# Exploring substitutions in a minibinder against a bacterial peptidase A2 domain protein

Target sequence: MGTFRYPIVLYSPDRSRSVAIEALVDTGATYTWVPAPVLQGLGHQPSFRQRLRLADGTVIERDGTEVVVEIDGARRTTIIIFGDPGSEALLGAVTLEQFSLAPDPIARRLVPVVALMAGNKAVESFGIRQKRRGESCGSSTCGAIRSPSRRPRCDGR

Starting binder sequence: DEDEDEDEFLLMLIDYYEEQYNRMRRRLRASGYYSPYERSSYRFYRRQARIARRRYRERLRRRAQ

Computed backbone of the complex, before any changes:
Amino acid sequence: MGTFRYPIVLYSPDRSRSVAIEALVDTGATYTWVPAPVLQGLGHQPSFRQRLRLADGTVIERDGTEVVVEIDGARRTTIIIFGDPGSEALLGAVTLEQFSLAPDPIARRLVPVVALMAGNKAVESFGIRQKRRGESCGSSTCGAIRSPSRRPRCDGR
Amino acid sequence: DEDEDEDEFLLMLIDYYEEQYNRMRRRLRASGYYSPYERSSYRFYRRQARIARRRYRERLRRRAQ
Repeated sequence: MGTFRYPIVLYSPDRSRSVAIEALVDTGATYTWVPAPVLQGLGHQPSFRQRLRLADGTVIERDGTEVVVEIDGARRTTIIIFGDPGSEALLGAVTLEQFSLAPDPIARRLVPVVALMAGNKAVESFGIRQKRRGESCGSSTCGAIRSPSRRPRCDGR
Repeated sequence: DEDEDEDEFLLMLIDYYEEQYNRMRRRLRASGYYSPYERSSYRFYRRQARIARRRYRERLRRRAQ
């Protein structure tokens, strides 16, 4: 069940081309889905078949492939299922986990897992990737006394 | 060749982006209501279509030189 749309960038296999689309954030979908014409236009071809079980128990098969995706400046390779032409793109749970992102449905944004967990020390390694500003994060606004600006949303991740 | 492939890519993008924002516009006409988030998505796709159209026109202009 999707709650809000979020911009993502899809890259061609050689990364020379890219396309920006909005995908519906849907943690109920295991994999990310993109309409086949968009993937085909970028030059992606099916590389495997994926069996998917629908809520009513029906099993369907769809083509899938691996695509470099960019979300908020971070890039990861993720599985994308070829969706029907004209269908809505979905941003699925596997992709969100790969990016260490969780939906904030009130703010209608994707937020780093560390930020949602309020800085759990046991997950320091997850937070580091979000921002190399870890040193200043502890006193982040201000590791520098002249505190950077106001950078609340420092570099994208 | 590469020029033909790039033209087909841009034309596909234009078609896709325009279909998306037209879908949103048709929903508005049917319901009379457009949430702020649907309006933002409508504007996103309209902008993407404009960008893709500009890229396509620039390619045609370069080939005419």

The target was a bacterial peptidase A2 domain-containing protein. The site centered on its strand running from R17 to E22, with helical residues P37, V38, G41 and L42 on one side and R5 and R108 on the other.

The 65-residue binder met this surface with two helices. On the first, F9, M12, L13 and Y16 covered a largely nonpolar patch, E6 formed a salt bridge with target R17, and Y17 hydrogen-bonded to the backbone of target A20. On the second, S41, F44 and Y45 gathered around target E22, while Y37 lay against target R108.

All structures here, and all verdicts on whether binding rose, fell or held steady, came from computation rather than experiment. Each mutant was built on the best design so far, the current lead, and compared with it.

## L13H and E38D

The first mutant, L13H with E38D, underperformed the starting design in silico. L13 had rested against target V19, while E38 only grazed target R5. The mutant could not be placed reliably on the target, so its contacts were unknown. A polar histidine may be a poor partner for valine, but the pair did not isolate that effect. Neither substitution was kept.

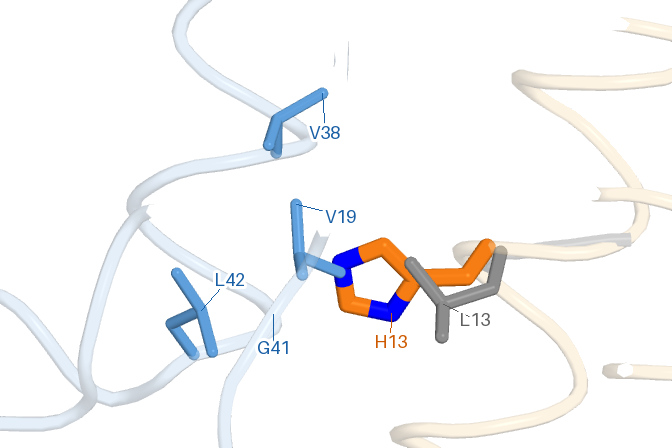
L13H laid onto the earlier pose near target V19, V38, G41 and L42, with the old side chain gray, the new one orange and target residues blue. These views use one predicted model apiece and draw its polar contacts as dashes; only those that persist from model to model count as bonds in the text.

## D5E and M12W

Together, D5E and M12W were predicted to boost binding substantially. Binder position 5 made only glancing contact with target R17 as either acid. M12 had covered target P37, V38 and G41, whereas W12 reached V19, V38 and G41, spanning the target's helix and strand. Binder F44 also picked up target P7.

Glycine has no side chain, leaving room for a broad ring to lie close to a helix. That makes tryptophan the likelier contributor, although it was not tested alone. This mutant became the current lead.

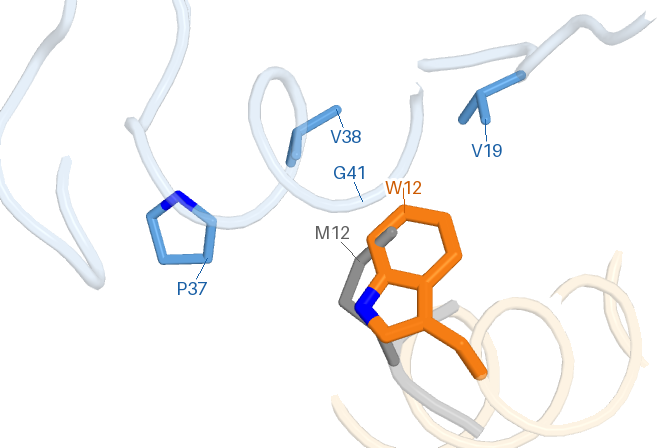
M12W beside target V19, P37, V38 and G41.

## R27K

R27K scored level with the current lead. Near the end of the first helix, R27 formed a salt bridge with target E88 while sitting close to the like-charged target R5. Lysine preserved both the attraction and the potential repulsion, which probably explains the tie. R27 stayed.

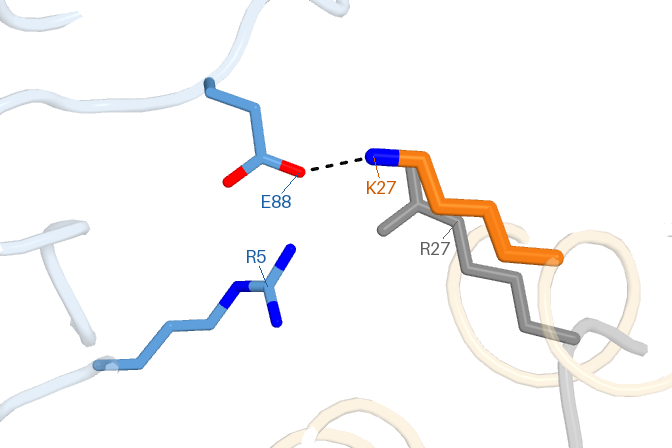
R27K with target R5 and E88.

## L13Y and Q48Y

Introducing L13Y and Q48Y was predicted to destabilize the complex severely. Previously, L13 contacted target V19, and Q48 on the second helix brushed target A20. No dependable binding arrangement emerged with the tyrosines. Either ring might have crowded the strand, though this was another setback for a mutant that replaced L13 with a polar aromatic residue. The current lead was unchanged.

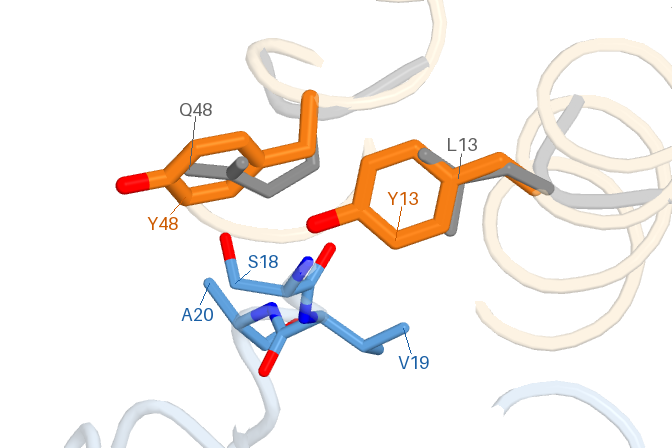
L13Y and Q48Y laid onto the earlier pose beside target S18, V19 and A20.

## E6F and S41N

The E6F and S41N mutant scored far below the current lead. Both substitutions altered polar contacts: E6 had paired with target R17, and S41 had hydrogen-bonded to target E22. Phenylalanine cannot form a salt bridge, and asparagine may not fit where a small serine does. With the mutant's placement uncertain, the cost could not be divided between them. Both were dropped.

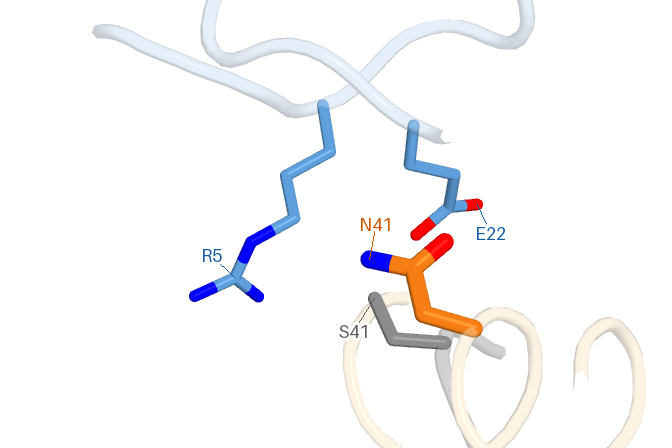
S41N laid onto the earlier pose near target R5 and E22.

## Y37D

On its own, Y37D was predicted to stabilize the complex. In the current lead, Y37 lay against target F4 and R5 and hydrogen-bonded to the R5 backbone. Aspartate traded those contacts for salt bridges with target R5 and R108.

Elsewhere, the bridges from binder R27 to target E88 and from binder E38 to target R5 disappeared. The net gain despite these losses suggests that a negative charge suited this arginine-rich edge better than an aromatic ring. Y37D was carried forward.

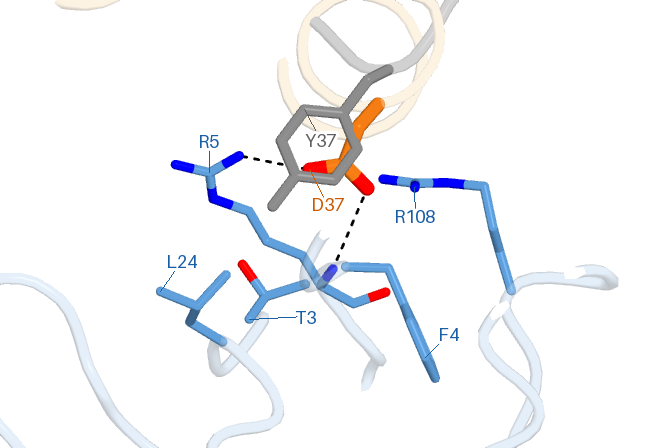
Y37D among target T3, F4, R5, L24 and R108.

## Y16F and E38D

Combining Y16F with E38D was expected to help. Y16 had contacted target I21 and V38, and F16 added V19. E38 had no lasting partner in the current lead, but the shorter D38 formed a salt bridge with target R5. Binder D37 gave up its own bridge to that arginine, S41 gained a hydrogen bond to it, and F9 and W12 lost contact with target V19.

Removing a hydroxyl plausibly suited the nonpolar patch, and the shorter acid may have been better placed, but neither could be credited alone. E38D had also appeared in the first mutant, so its effect there either depended on context or was outweighed by L13H. Both substitutions entered the current lead.

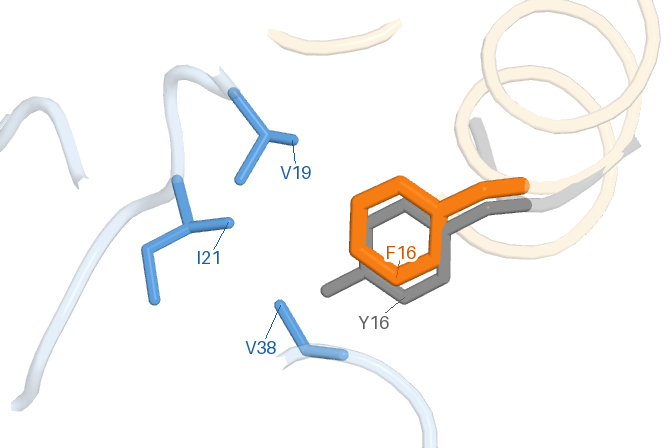
Y16F against target V19, I21 and V38.

## M24T and S40K

M24T with S40K left predicted binding essentially unchanged. Threonine lost the faint contact M24 had made with target R5. S40 had skimmed target E22, and K40 only skimmed E22 and R5. Binder Y45 gained contact with target E22, while S41 lost its hydrogen bond to target R5. Both substituted positions seemed peripheral, and the mutant was set aside.

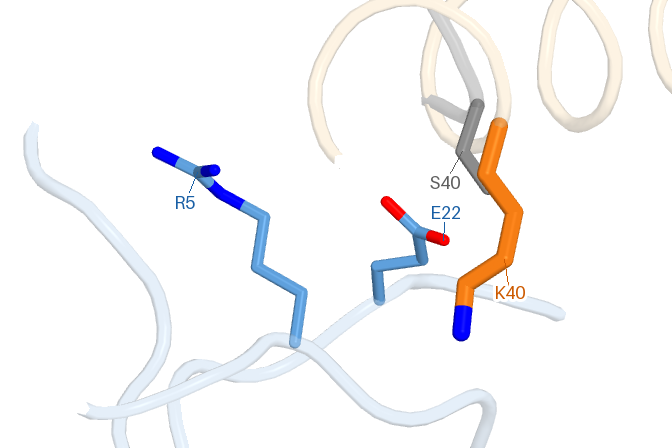
S40K near target R5 and E22.

## E6S and Y17R

The pairing of E6S and Y17R was expected to hurt badly. E6 had supplied the salt bridge to target R17, while binder Y17 covered target V19 and A20 and hydrogen-bonded to the A20 backbone. The model found no convincing way to dock the mutant. Serine removed a complementary charge, and arginine put a charge where a ring had met nonpolar side chains. Either could explain the result, and neither was retained.

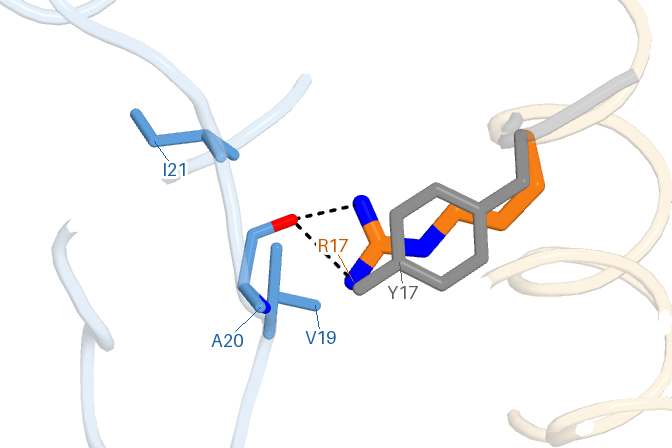
Y17R beside target V19, A20 and I21.

## F16M

F16M alone was predicted to diminish binding sharply. Phenylalanine had nestled among target V19, I21 and V38, but methionine made only slight contact with V19. The binder shifted, losing the contact between its Y17 and target V19 and the hydrogen bond from its S41 to target R5.

Methionine is hydrophobic too, so that property was evidently insufficient. Tyrosine and phenylalanine had both supported the interface, suggesting that this spot needed a flat, rigid ring. F16 remained.

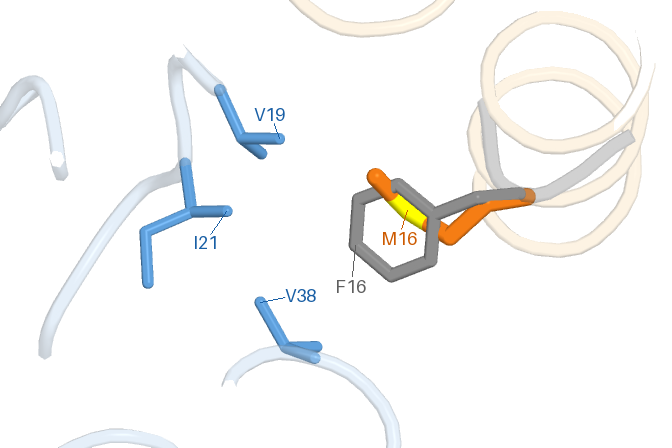
F16M with target V19, I21 and V38.

## Y34R and S40K

The Y34R and S40K mutant performed on par with the current lead in silico. Position 34, in the binder's connecting loop, made no persistent target contact as either residue. Where S40 had grazed target E22, K40 this time hydrogen-bonded to the backbone of target R5. Binder F9 and W12 also regained target V19. These added contacts brought no net advantage, and the current lead stood.

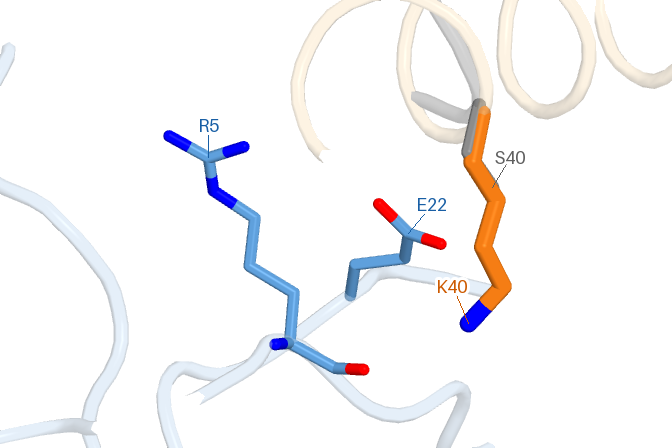
S40K alongside target R5 and E22.

## E6D and F9Y

With E6D and F9Y, the binder underperformed by a wide margin in silico. E6 had bridged to target R17, and F9 had rested against target R17 and L42. The mutant's position on the target was too uncertain to read contacts from.

Although both substitutions look conservative, aspartate might have fallen short of the arginine, and tyrosine might have pushed a hydroxyl into nonpolar surroundings. Every mutant that replaced E6 fared much worse, but each carried another substitution as well. E6 and F9 were kept.

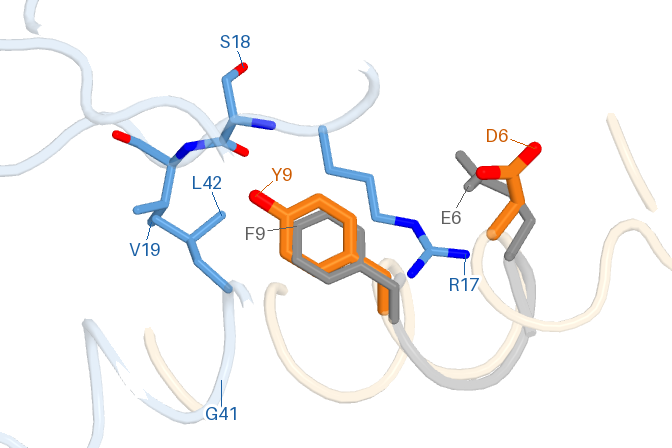
F9Y and E6D laid onto the earlier pose near target R17, S18, V19, G41 and L42.

## R55Q

R55Q made no appreciable difference to predicted binding. Neither arginine nor glutamine engaged the target from this point on the second helix. Binder F9 and W12 again reached target V19, a contact that seemed to come and go with little consequence. The substitution was not adopted.

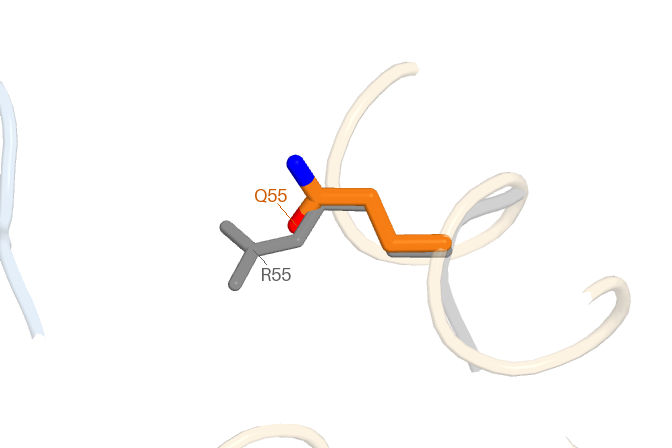
R55Q, with no target residue close enough to be drawn.

## Y45R

Y45R scored far below the current lead. Y45 had lain against target I21 and hydrogen-bonded to the backbone of target E22. Arginine lost both interactions and ended up near the positively charged target R5.

The binder moved: its D37 regained a bridge to target R5, and its S41 swapped a hydrogen bond to that arginine for simple contact. Losing the anchor on the strand while adding repulsion probably outweighed any compensation. Y45 stayed.

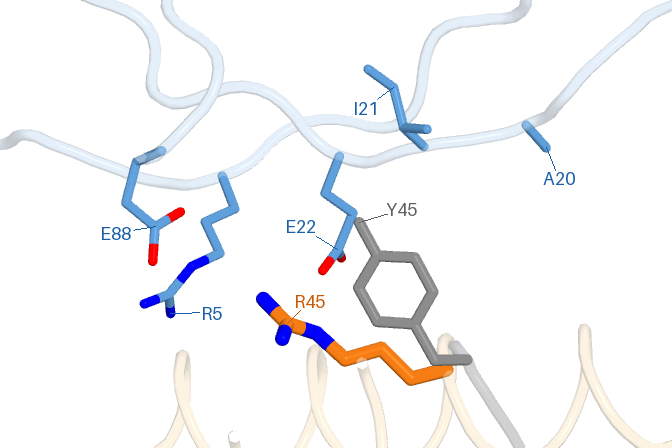
Y45R among target R5, A20, I21, E22 and E88.

## R25A and R27K

Together, R25A and R27K were expected neither to help nor to hurt. Position 25 had no stable target partner before or after. K27, like R27, kept a positive charge near target R5, echoing the earlier tie for R27K alone. Neither substitution was carried forward.

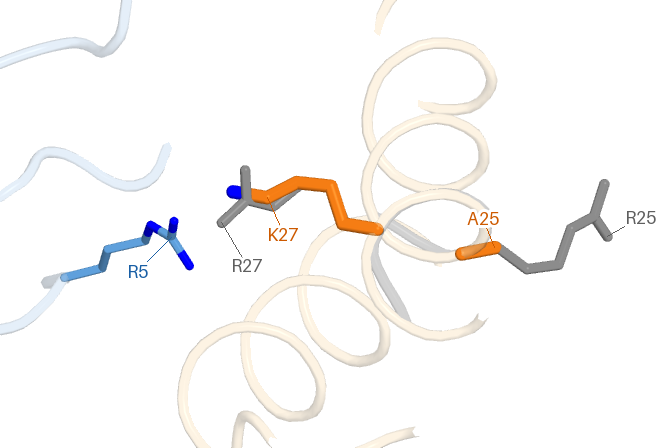
R27K and R25A, with target R5.

## F44K

F44K was predicted to diminish binding. F44 had spread across target P7, A20, I21 and E22, whereas lysine engaged only E22, with which it formed a salt bridge. Binder D37 drew close to target R5, adding a salt bridge and a backbone hydrogen bond, while S41 lost its bond to that residue. The new polar contacts apparently could not replace the ring's broad coverage, and F44 was retained.

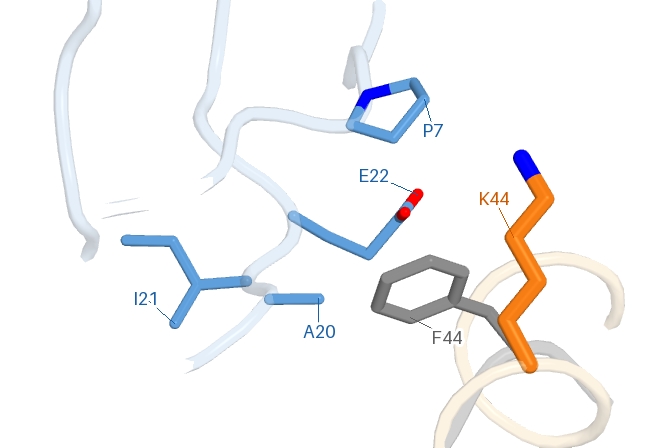
F44K beside target P7, A20, I21 and E22.

## The final design

The best design overall carried D5E, M12W, Y16F, Y37D and E38D. It far outperformed the starting binder in silico, and its interface was modelled with confidence.

Final binder sequence: DEDEEEDEFLLWLIDFYEEQYNRMRRRLRASGYYSPDDRSSYRFYRRQARIARRRYRERLRRRAQ

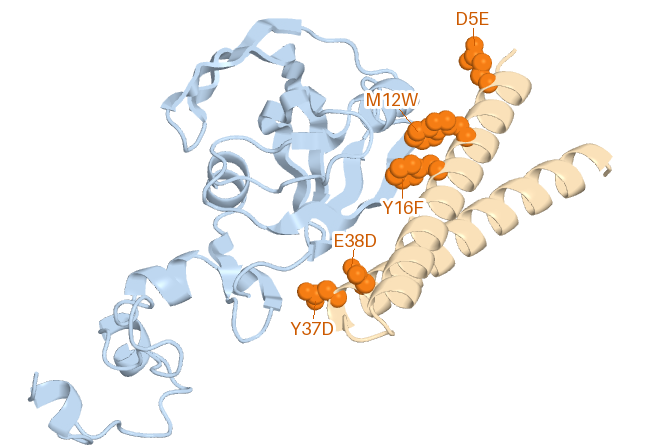
The final complex, with the target pale blue, the binder pale orange and side chains that differ from the start shown as orange spheres.

## What this target wants from a binder

The predictions favored an aromatic-rich face over the target's strand and neighboring helix. Single substitutions gave the firmest support to binder F16 against target V19, I21 and V38, F44 across target P7 and A20 to E22, and Y45 against target I21 and the E22 backbone. Paired substitutions less directly supported F9 near target L42, a broad W12 over target V38 and G41, an aliphatic L13 on target V19, and Y17 bonding to the target A20 backbone.

Around that core, the predictions favored acids facing the target's arginines: binder E6 for R17, D37 for R108 and D38 for R5, with the clearest evidence at position 37. A small S41 hydrogen-bonded to target R5 and E22. Binder positions 24, 25, 27, 34, 40 and 55 tolerated the substitutions tried, without predicted benefit.

The computed results argued against polar rings at binder position 13, against disturbing E6, and above all against exchanging core aromatic residues for flexible or positively charged side chains, even when a new salt bridge came with the trade.